# Antibody recognition of D-ribose pyranase

The target is a bacterial D-ribose pyranase: MKKTTLLNSEISRIVAECGHKDLLVIADSGLPVPENTKRIDIALSPGIPSFLETLKAVLSELGVEKAYIAKEMIDKNNELYLEVTKLLQDKIIIIDHEKLKEMSKMSKAVIRTGEFTSFANIILQSGVEF

The starting antibody Fv, its heavy (H:) and light (L:) chains each numbered sequentially, is: VH: QVQLQESGPGLVKPSETLSLTCTVSGFSDSLQDLHWVRQAPGKGLEWLGVIYGGEVKDYNTPFTSRLTISVDTSKNQFSLKLSSVTAADTAVYYCARQKYTWLLHWGQGTLVTVSS VL: EIVLTQSPDFQSVTPKEKVTITCRASQSVYINLHWYQQKPDQSPKLLIKHGTTLQSGIPSRFSGSGSGTDFTLTINSLEAEDAATYYCQQYVTYRSTFGQGTKLEIK

Computed backbone of the complex, before any changes:
Amino acid sequence: MKKTTLLNSEISRIVAECGHKDLLVIADSGLPVPENTKRIDIALSPGIPSFLETLKAVLSELGVEKAYIAKEMIDKNNELYLEVTKLLQDKIIIIDHEKLKEMSKMSKAVIRTGEFTSFANIILQSGVEF
Amino acid sequence: QVQLQESGPGLVKPSETLSLTCTVSGFSDSLQDLHWVRQAPGKGLEWLGVIYGGEVKDYNTPFTSRLTISVDTSKNQFSLKLSSVTAADTAVYYCARQKYTWLLHWGQGTLVTVSS
Amino acid sequence: EIVLTQSPDFQSVTPKEKVTITCRASQSVYINLHWYQQKPDQSPKLLIKHGTTLQSGIPSRFSGSGSGTDFTLTINSLEAEDAATYYCQQYVTYRSTFGQGTKLEIK
Repeated sequence: MKKTTLLNSEISRIVAECGHKDLLVIADSGLPVPENTKRIDIALSPGIPSFLETLKAVLSELGVEKAYIAKEMIDKNNELYLEVTKLLQDKIIIIDHEKLKEMSKMSKAVIRTGEFTSFANIILQSGVEF
Repeated sequence: QVQLQESGPGLVKPSETLSLTCTVSGFSDSLQDLHWVRQAPGKGLEWLGVIYGGEVKDYNTPFTSRLTISVDTSKNQFSLKLSSVTAADTAVYYCARQKYTWLLHWGQGTLVTVSS
Repeated sequence: EIVLTQSPDFQSVTPKEKVTITCRASQSVYINLHWYQQKPDQSPKLLIKHGTTLQSGIPSRFSGSGSGTDFTLTINSLEAEDAATYYCQQYVTYRSTFGQGTKLEIK
């Protein structure tokens, strides 16, 4: 059994397979997932697992050089935005939600959480810290 | 260190297409998070557009019909084409690399004059 | 479009004085406002990110404050080398925008 906070075997495998500049999406329950993109659906019930718990678990294993969030998270879910900045600080890149959805089509996987608050989506770009 | 260098013709005739190239060296980011910004003589900075990861692009609203941004990863080049130029498009054109949400690395800029 | 309005447009200042430049956004940009310095015939240089965080290598006499719509760049004890044009920039809604600039001159 793994000793880390990330216990989900499918997410662990995807994280291990992420190469430099690969994209991994953590999404709320409402984000459209493109048909040709791998979906890892871990939503159990409303709010469970949360976006933030999922993000923390993924970041315990994944080296991230940049992260993309929708501007709408700042406007419509500001408390979540502040928590995300605590985790990722100066790695955050803000784009509009329609552009975030467009970028997610190129992701290695979309992890769908039970998060029900609006615009709770992030694209993590795997990379080497410098 | 990351270096950005703009190049292209310094003079373009009205109604023609302005074409510029930014050569990126030093640190490879697969030619994403690159922006074009311009500055008319004696004026302020004007954001033109960006290319993100996955070749997603976004343009400043007045330019959406005239501006095309592209990359050529085999040459480490980031390009701008602006069609139907007028004297109002005379400016120093900068390419810039975004880190996080700000523009950290800037080229030296290249002056393009639109004149007959 | 988010309009950023800087004040003043110009300021003539004496070395060692405290200088304050403001940037007002037409709608909230939360903390996603950044400050740049541009010296004559040079490219812009990042000074302050997220309204308050000093960029690495920038002298501590520079500081930023504010959030939402009202932001301030402060230079404590101005140096002659600080004569430049200063821009605020946001990247929050759809497209990035810059303020019109504030030119500082040394008396």

Every structure and every judgment of binding here comes from computation, and none from experiment.

## The heavy-chain loops

The first candidate carries H:T101->Y in CDR-H3, where the threonine rests against I93 on a target strand. With this substitution, predicted binding goes down. The tyrosine variant cannot be placed reliably, so the idea that the ring is too bulky for the site is only an inference. The starting Fv remains the working design.

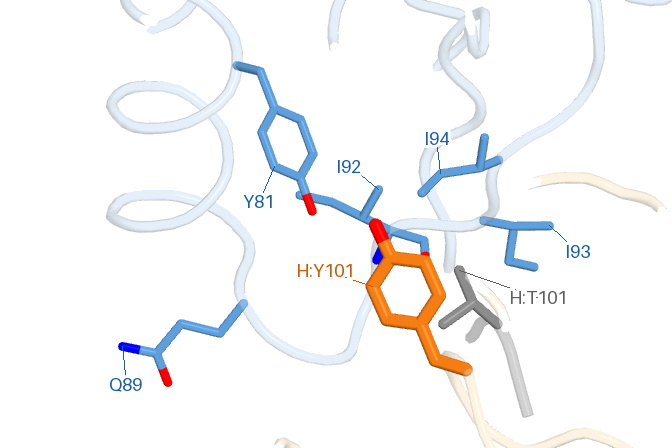
H:T101->Y is shown near target Y81, I92, I93 and I94, with the old side chain gray, the new one orange and the target's residues blue. The close-ups each come from a single predicted structure, whose polar contacts are dashed; a bond that most other predictions lack is treated as absent in the text.

In CDR-H2, H:Y52->Q replaces a tyrosine that lies against target I95 and M103. The substitution weakens predicted affinity. No dependable pose emerges, but a flexible, polar amide is probably a poor replacement for a ring beside these hydrophobic side chains.

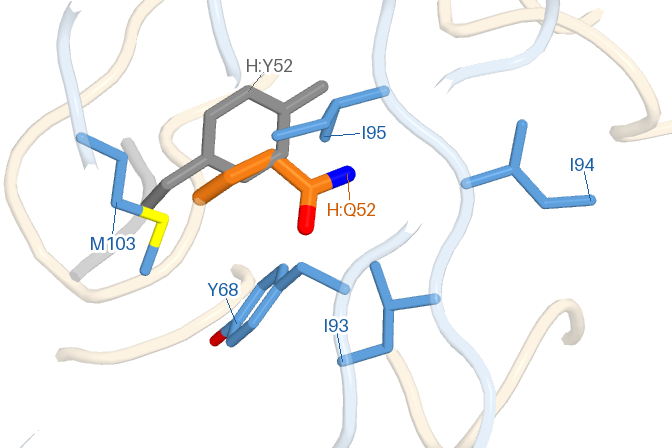
H:Y52->Q is shown with target Y68, I93, I94, I95 and M103.

H:F27->L alters a CDR-H1 residue that has no lasting contact with the target. The variant is predicted to bind about as tightly as the working design, and is not kept. Its placement is uncertain, though the result fits a position outside the contact surface.

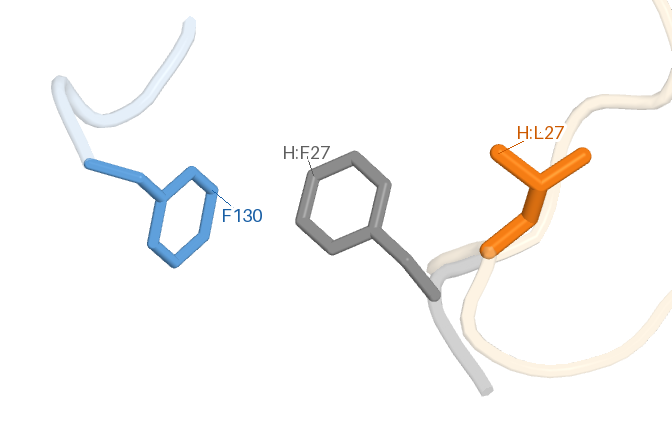
H:F27->L is overlaid on the earlier design's pose, near target F130.

## CDR-L1 beside target Y81

L:N32->Y exchanges an asparagine that hydrogen-bonds to target Y81. The computed effect on binding is strongly favorable, and this candidate becomes the working design.

The tyrosine keeps the bond to Y81 and also reaches target I94. Nearby, L:Y30 gains packing and a hydrogen bond with target K71, and L:H50 bonds to target D90, while L:Y94 loses its packing against target D96. The likely advantage is that tyrosine preserves the polar link while covering hydrophobic surface beyond an asparagine's reach.

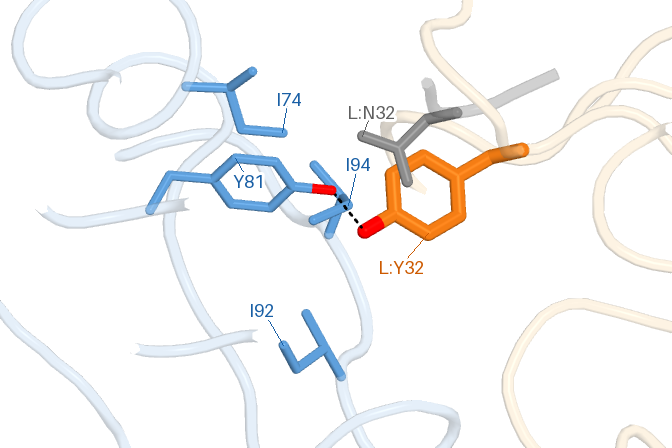
L:N32->Y is shown with target I74, Y81, I92 and I94.

## Along CDR-H2

H:G53->N adds a side chain where glycine only grazes target Y68, M103 and Q125. Predicted engagement of the target persists essentially unchanged, so the glycine stays. The asparagine brushes target K21, L23, M106 and Q125 without settling against them, and small gains and losses elsewhere may cancel.

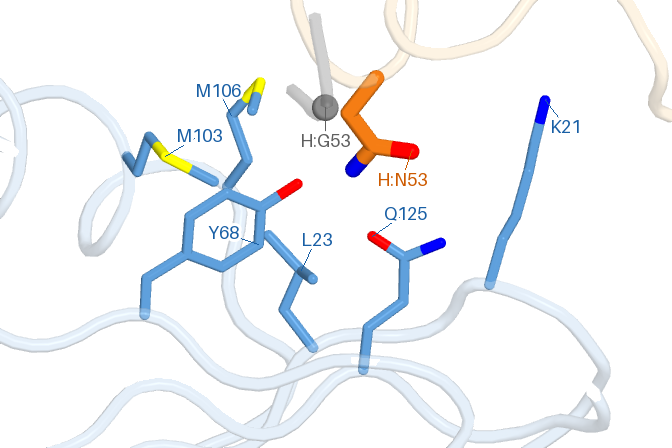
H:G53->N is shown with target K21, L23, Y68, M103, M106 and Q125.

H:D58->V removes an aspartate in marginal contact with target K99. When valine is introduced, the modelled complex is far weaker and has no well-defined arrangement. So slight a contact does not explain the loss. The carboxylate may attract the lysine at a distance or help to shape the loop.

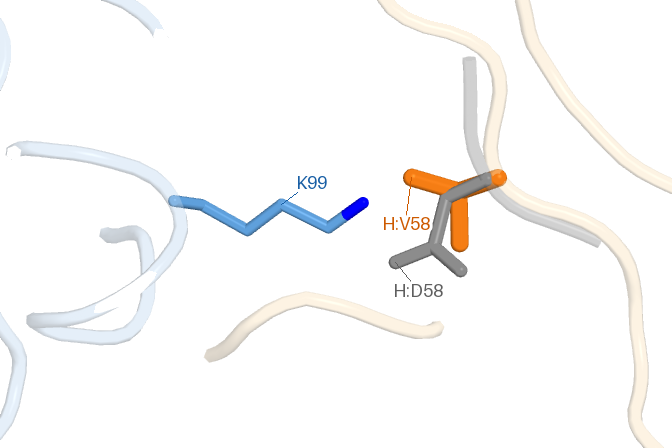
H:D58->V is overlaid on the earlier design's pose, beside target K99.

## The light-chain tyrosines

L:Y30->F removes the hydroxyl from a CDR-L1 tyrosine that hydrogen-bonds to target K71 and D75 and leans against K71 and I74. With this change, predicted binding goes down. The ring still meets I74, but its polar links are gone, as is the bond from L:H50 to target D90. The hydroxyl appears to help secure the loop on this target helix.

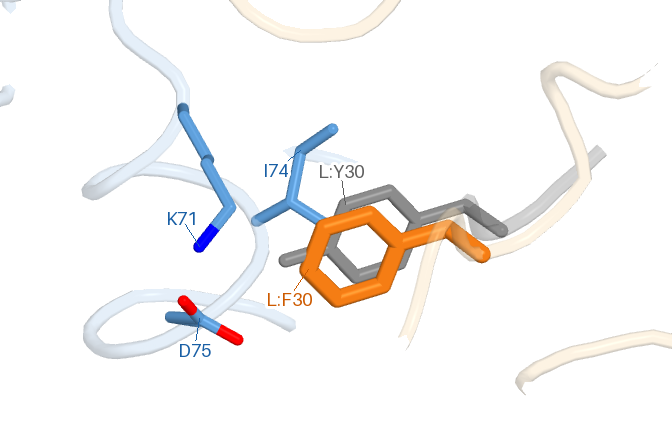
L:Y30->F is shown with target K71, I74 and D75.

L:Y30->A takes away the same hydroxyl along with the ring that covers target K71 and I74. This also weakens predicted affinity. Alanine makes no persistent contact, and L:H50 again loses target D90. New contacts elsewhere, including L:Y32 against target Y81, evidently fail to make up for the tyrosine.

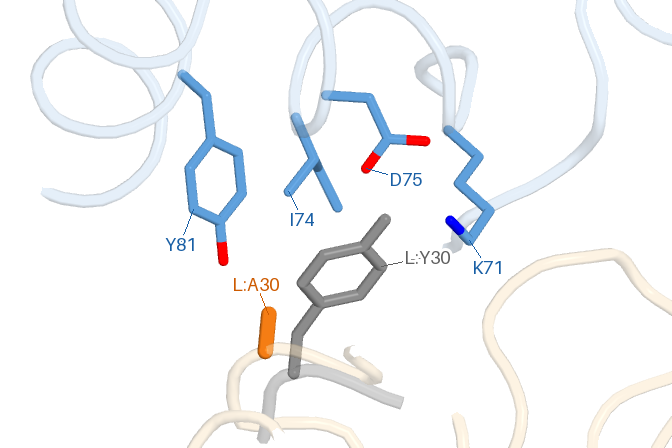
L:Y30->A is shown with target K71, I74, D75 and Y81.

In CDR-L3, L:Y94->F alters a tyrosine lying against target Y68, I93 and I95. The variant is expected to bind about as tightly as the working design, which keeps its tyrosine. Phenylalanine rests on target I95 and K99, suggesting that a ring alone serves here. L:Y30 loses its bond to target K71 at no evident cost, so its bond to D75 may be the more important one.

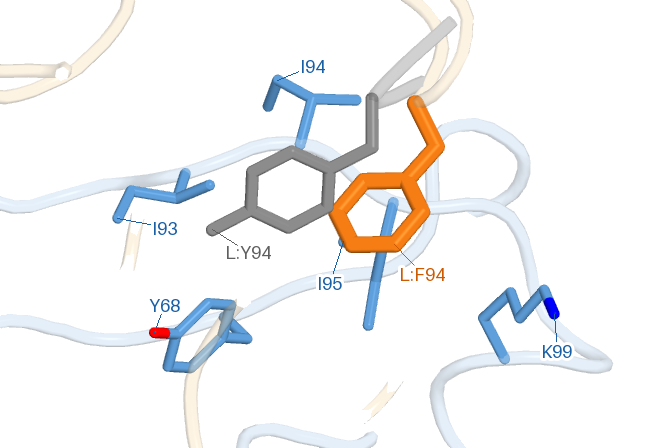
L:Y94->F is shown with target Y68, I93, I94, I95 and K99.

## CDR-H2 opposite target I95 and K99

H:D58->Y puts a large aromatic residue in place of the aspartate that skims target K99. The predicted effect is strongly unfavorable, and the variant has no trustworthy pose. Since valine and tyrosine differ in shape yet both fare badly, loss of the aspartate itself is the likelier cause.

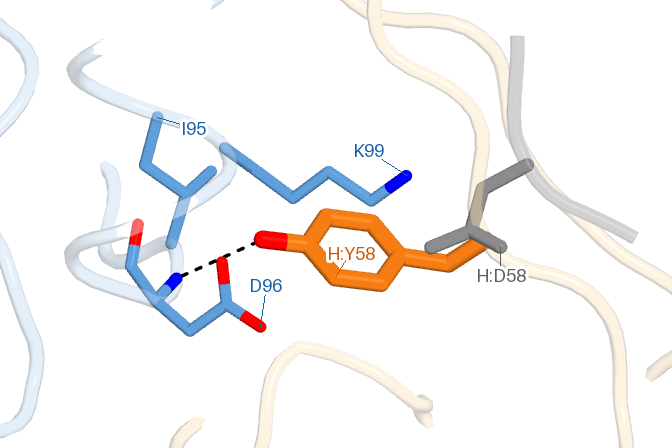
H:D58->Y is shown with target I95, D96 and K99.

H:Y52->F trims the hydroxyl from a tyrosine that, in the working design, rests against target M103. Predicted engagement intensifies greatly, and the substitution joins L:N32->Y in the working design.

The phenylalanine lies against target I95. Around it, H:D33 bonds to target Y68, H:E55 meets target M106 and L:Y32 settles against target Y81, although L:Y30 lets go of target K71 and L:Y94 of target I93. Taken with the glutamine result, this suggests a site that prefers a wholly nonpolar ring, perhaps because a polar group must shed water there without finding a partner.

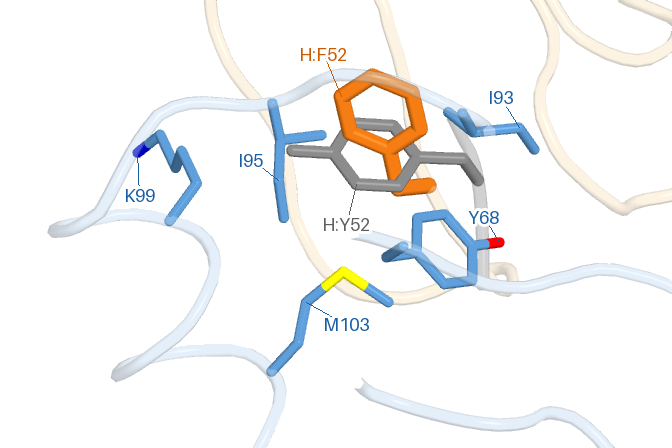
H:Y52->F is shown with target Y68, I93, I95, K99 and M103.

H:V56->K replaces a valine nestled against K99, E102 and M103 on a target helix. When lysine is introduced, the computed complex is far weaker. Its geometry is unresolved, but a long, positive side chain plausibly spoils the compact fit and is repelled by K99, despite the nearby E102.

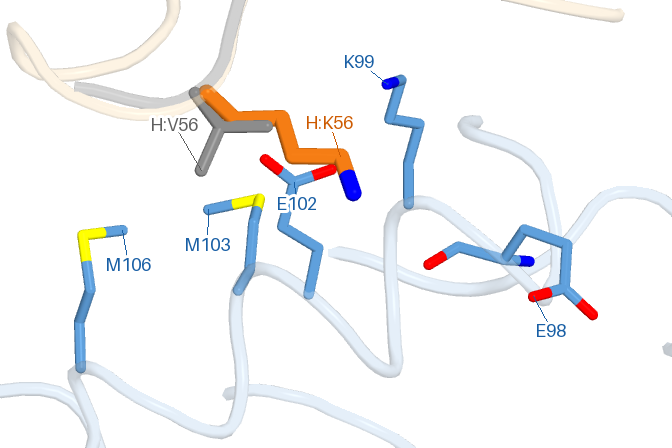
H:V56->K is overlaid on the earlier design's pose, with target E98, K99, E102, M103 and M106.

## CDR-H3 and the light chain along target D90 to K99

H:Y100->W enlarges a CDR-H3 ring that lies across target D90 and K91. With this substitution, predicted binding drops sharply. Tryptophan keeps those contacts and even adds a hydrogen bond to the D90 backbone, so the contacts do not account for the result.

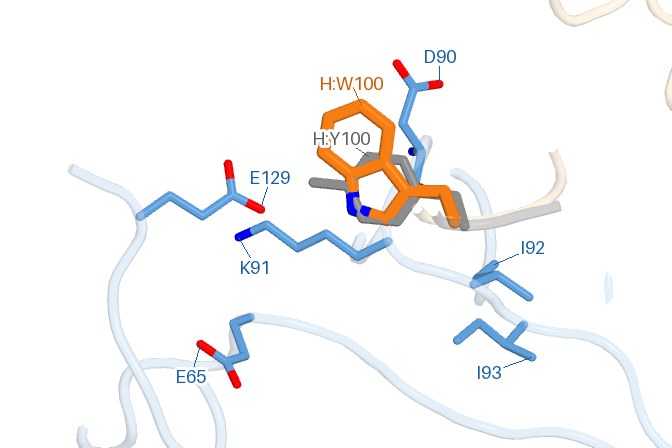
H:Y100->W is shown with target E65, D90, K91 and E129.

L:Y94->L replaces a tyrosine that now touches target I95, D96 and K99 and hydrogen-bonds to D96. The variant is predicted to bind far less tightly than the working design. Leucine retains I95 and K99 but loses D96, and L:Y32 no longer lies against target Y81. Phenylalanine's neutral result points to the flat ring as the missing feature, although that comparison involves an earlier working design.

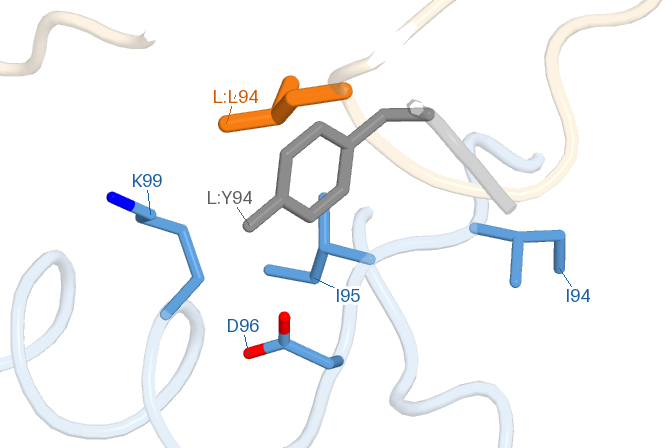
L:Y94->L is shown with target I94, I95, D96 and K99.

Next along the loop, L:R95->P replaces an arginine with no stable target contact. The predicted effect is favorable, and the working design takes up the proline.

Proline also stays clear of the target. However, L:V92 now meets target I94, and H:L31 touches target Q125 and makes a backbone hydrogen bond to target K66. In exchange, H:Q32 loses its bond to target Q125, and L:Y94 gives up target I95 and its bond to D96. The benefit is probably indirect, with proline restricting CDR-L3 to a shape that seats the Fv better.

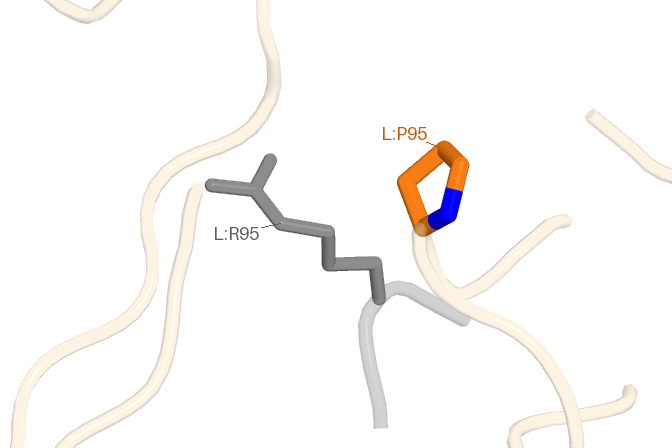
L:R95->P is shown with no target residue near enough to draw.

L:I31->K places a charge at a CDR-L1 position where isoleucine makes no sustained contact. Predicted engagement remains about the same, and the substitution is not kept. The lysine forms a salt bridge with target D90, while H:L31 loses its backbone bond to target K66. These may offset each other, and salt bridges exposed to water often contribute little.

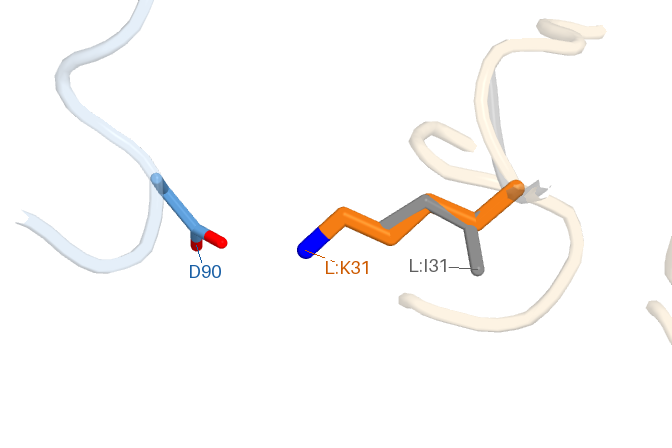
L:I31->K is shown with target D90.

## The whole interface

The best design of the series carries L:N32->Y/H:Y52->F/L:R95->P. It has a confidently modelled interface and is predicted to bind far better than the starting Fv.

Its sequence is: VH: QVQLQESGPGLVKPSETLSLTCTVSGFSDSLQDLHWVRQAPGKGLEWLGVIFGGEVKDYNTPFTSRLTISVDTSKNQFSLKLSSVTAADTAVYYCARQKYTWLLHWGQGTLVTVSS VL: EIVLTQSPDFQSVTPKEKVTITCRASQSVYIYLHWYQQKPDQSPKLLIKHGTTLQSGIPSRFSGSGSGTDFTLTINSLEAEDAATYYCQQYVTYPSTFGQGTKLEIK

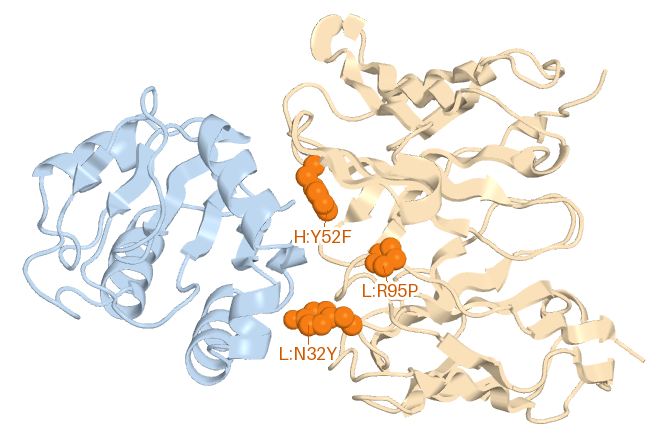
The final complex is shown with the target pale blue, the binder pale orange and the side chains that differ from the start as orange spheres.

The predictions favor aromatic cover for the target's hydrophobic strand: phenylalanine at H:52 against I95, and tyrosine at L:32 against I94 with a hydrogen bond to Y81. Around these, they favor tyrosine at L:30 for target I74 and D75, tyrosine at H:100 over target D90 and K91, and a compact valine at H:56 and aspartate at H:58 near target K99. H:D33, never varied, pairs with target K66 and Y68. In CDR-L3 they favor proline at L:95 and an aromatic ring at L:94, although neither is among the final design's steady contacts.

The same predictions argue against polar groups at H:52, lysine at H:56, replacing the aspartate at H:58, removing the hydroxyl at L:30, and added aromatic bulk at H:100 or H:101. An extra hydrogen bond or salt bridge to target D90 does not by itself ensure better predicted binding.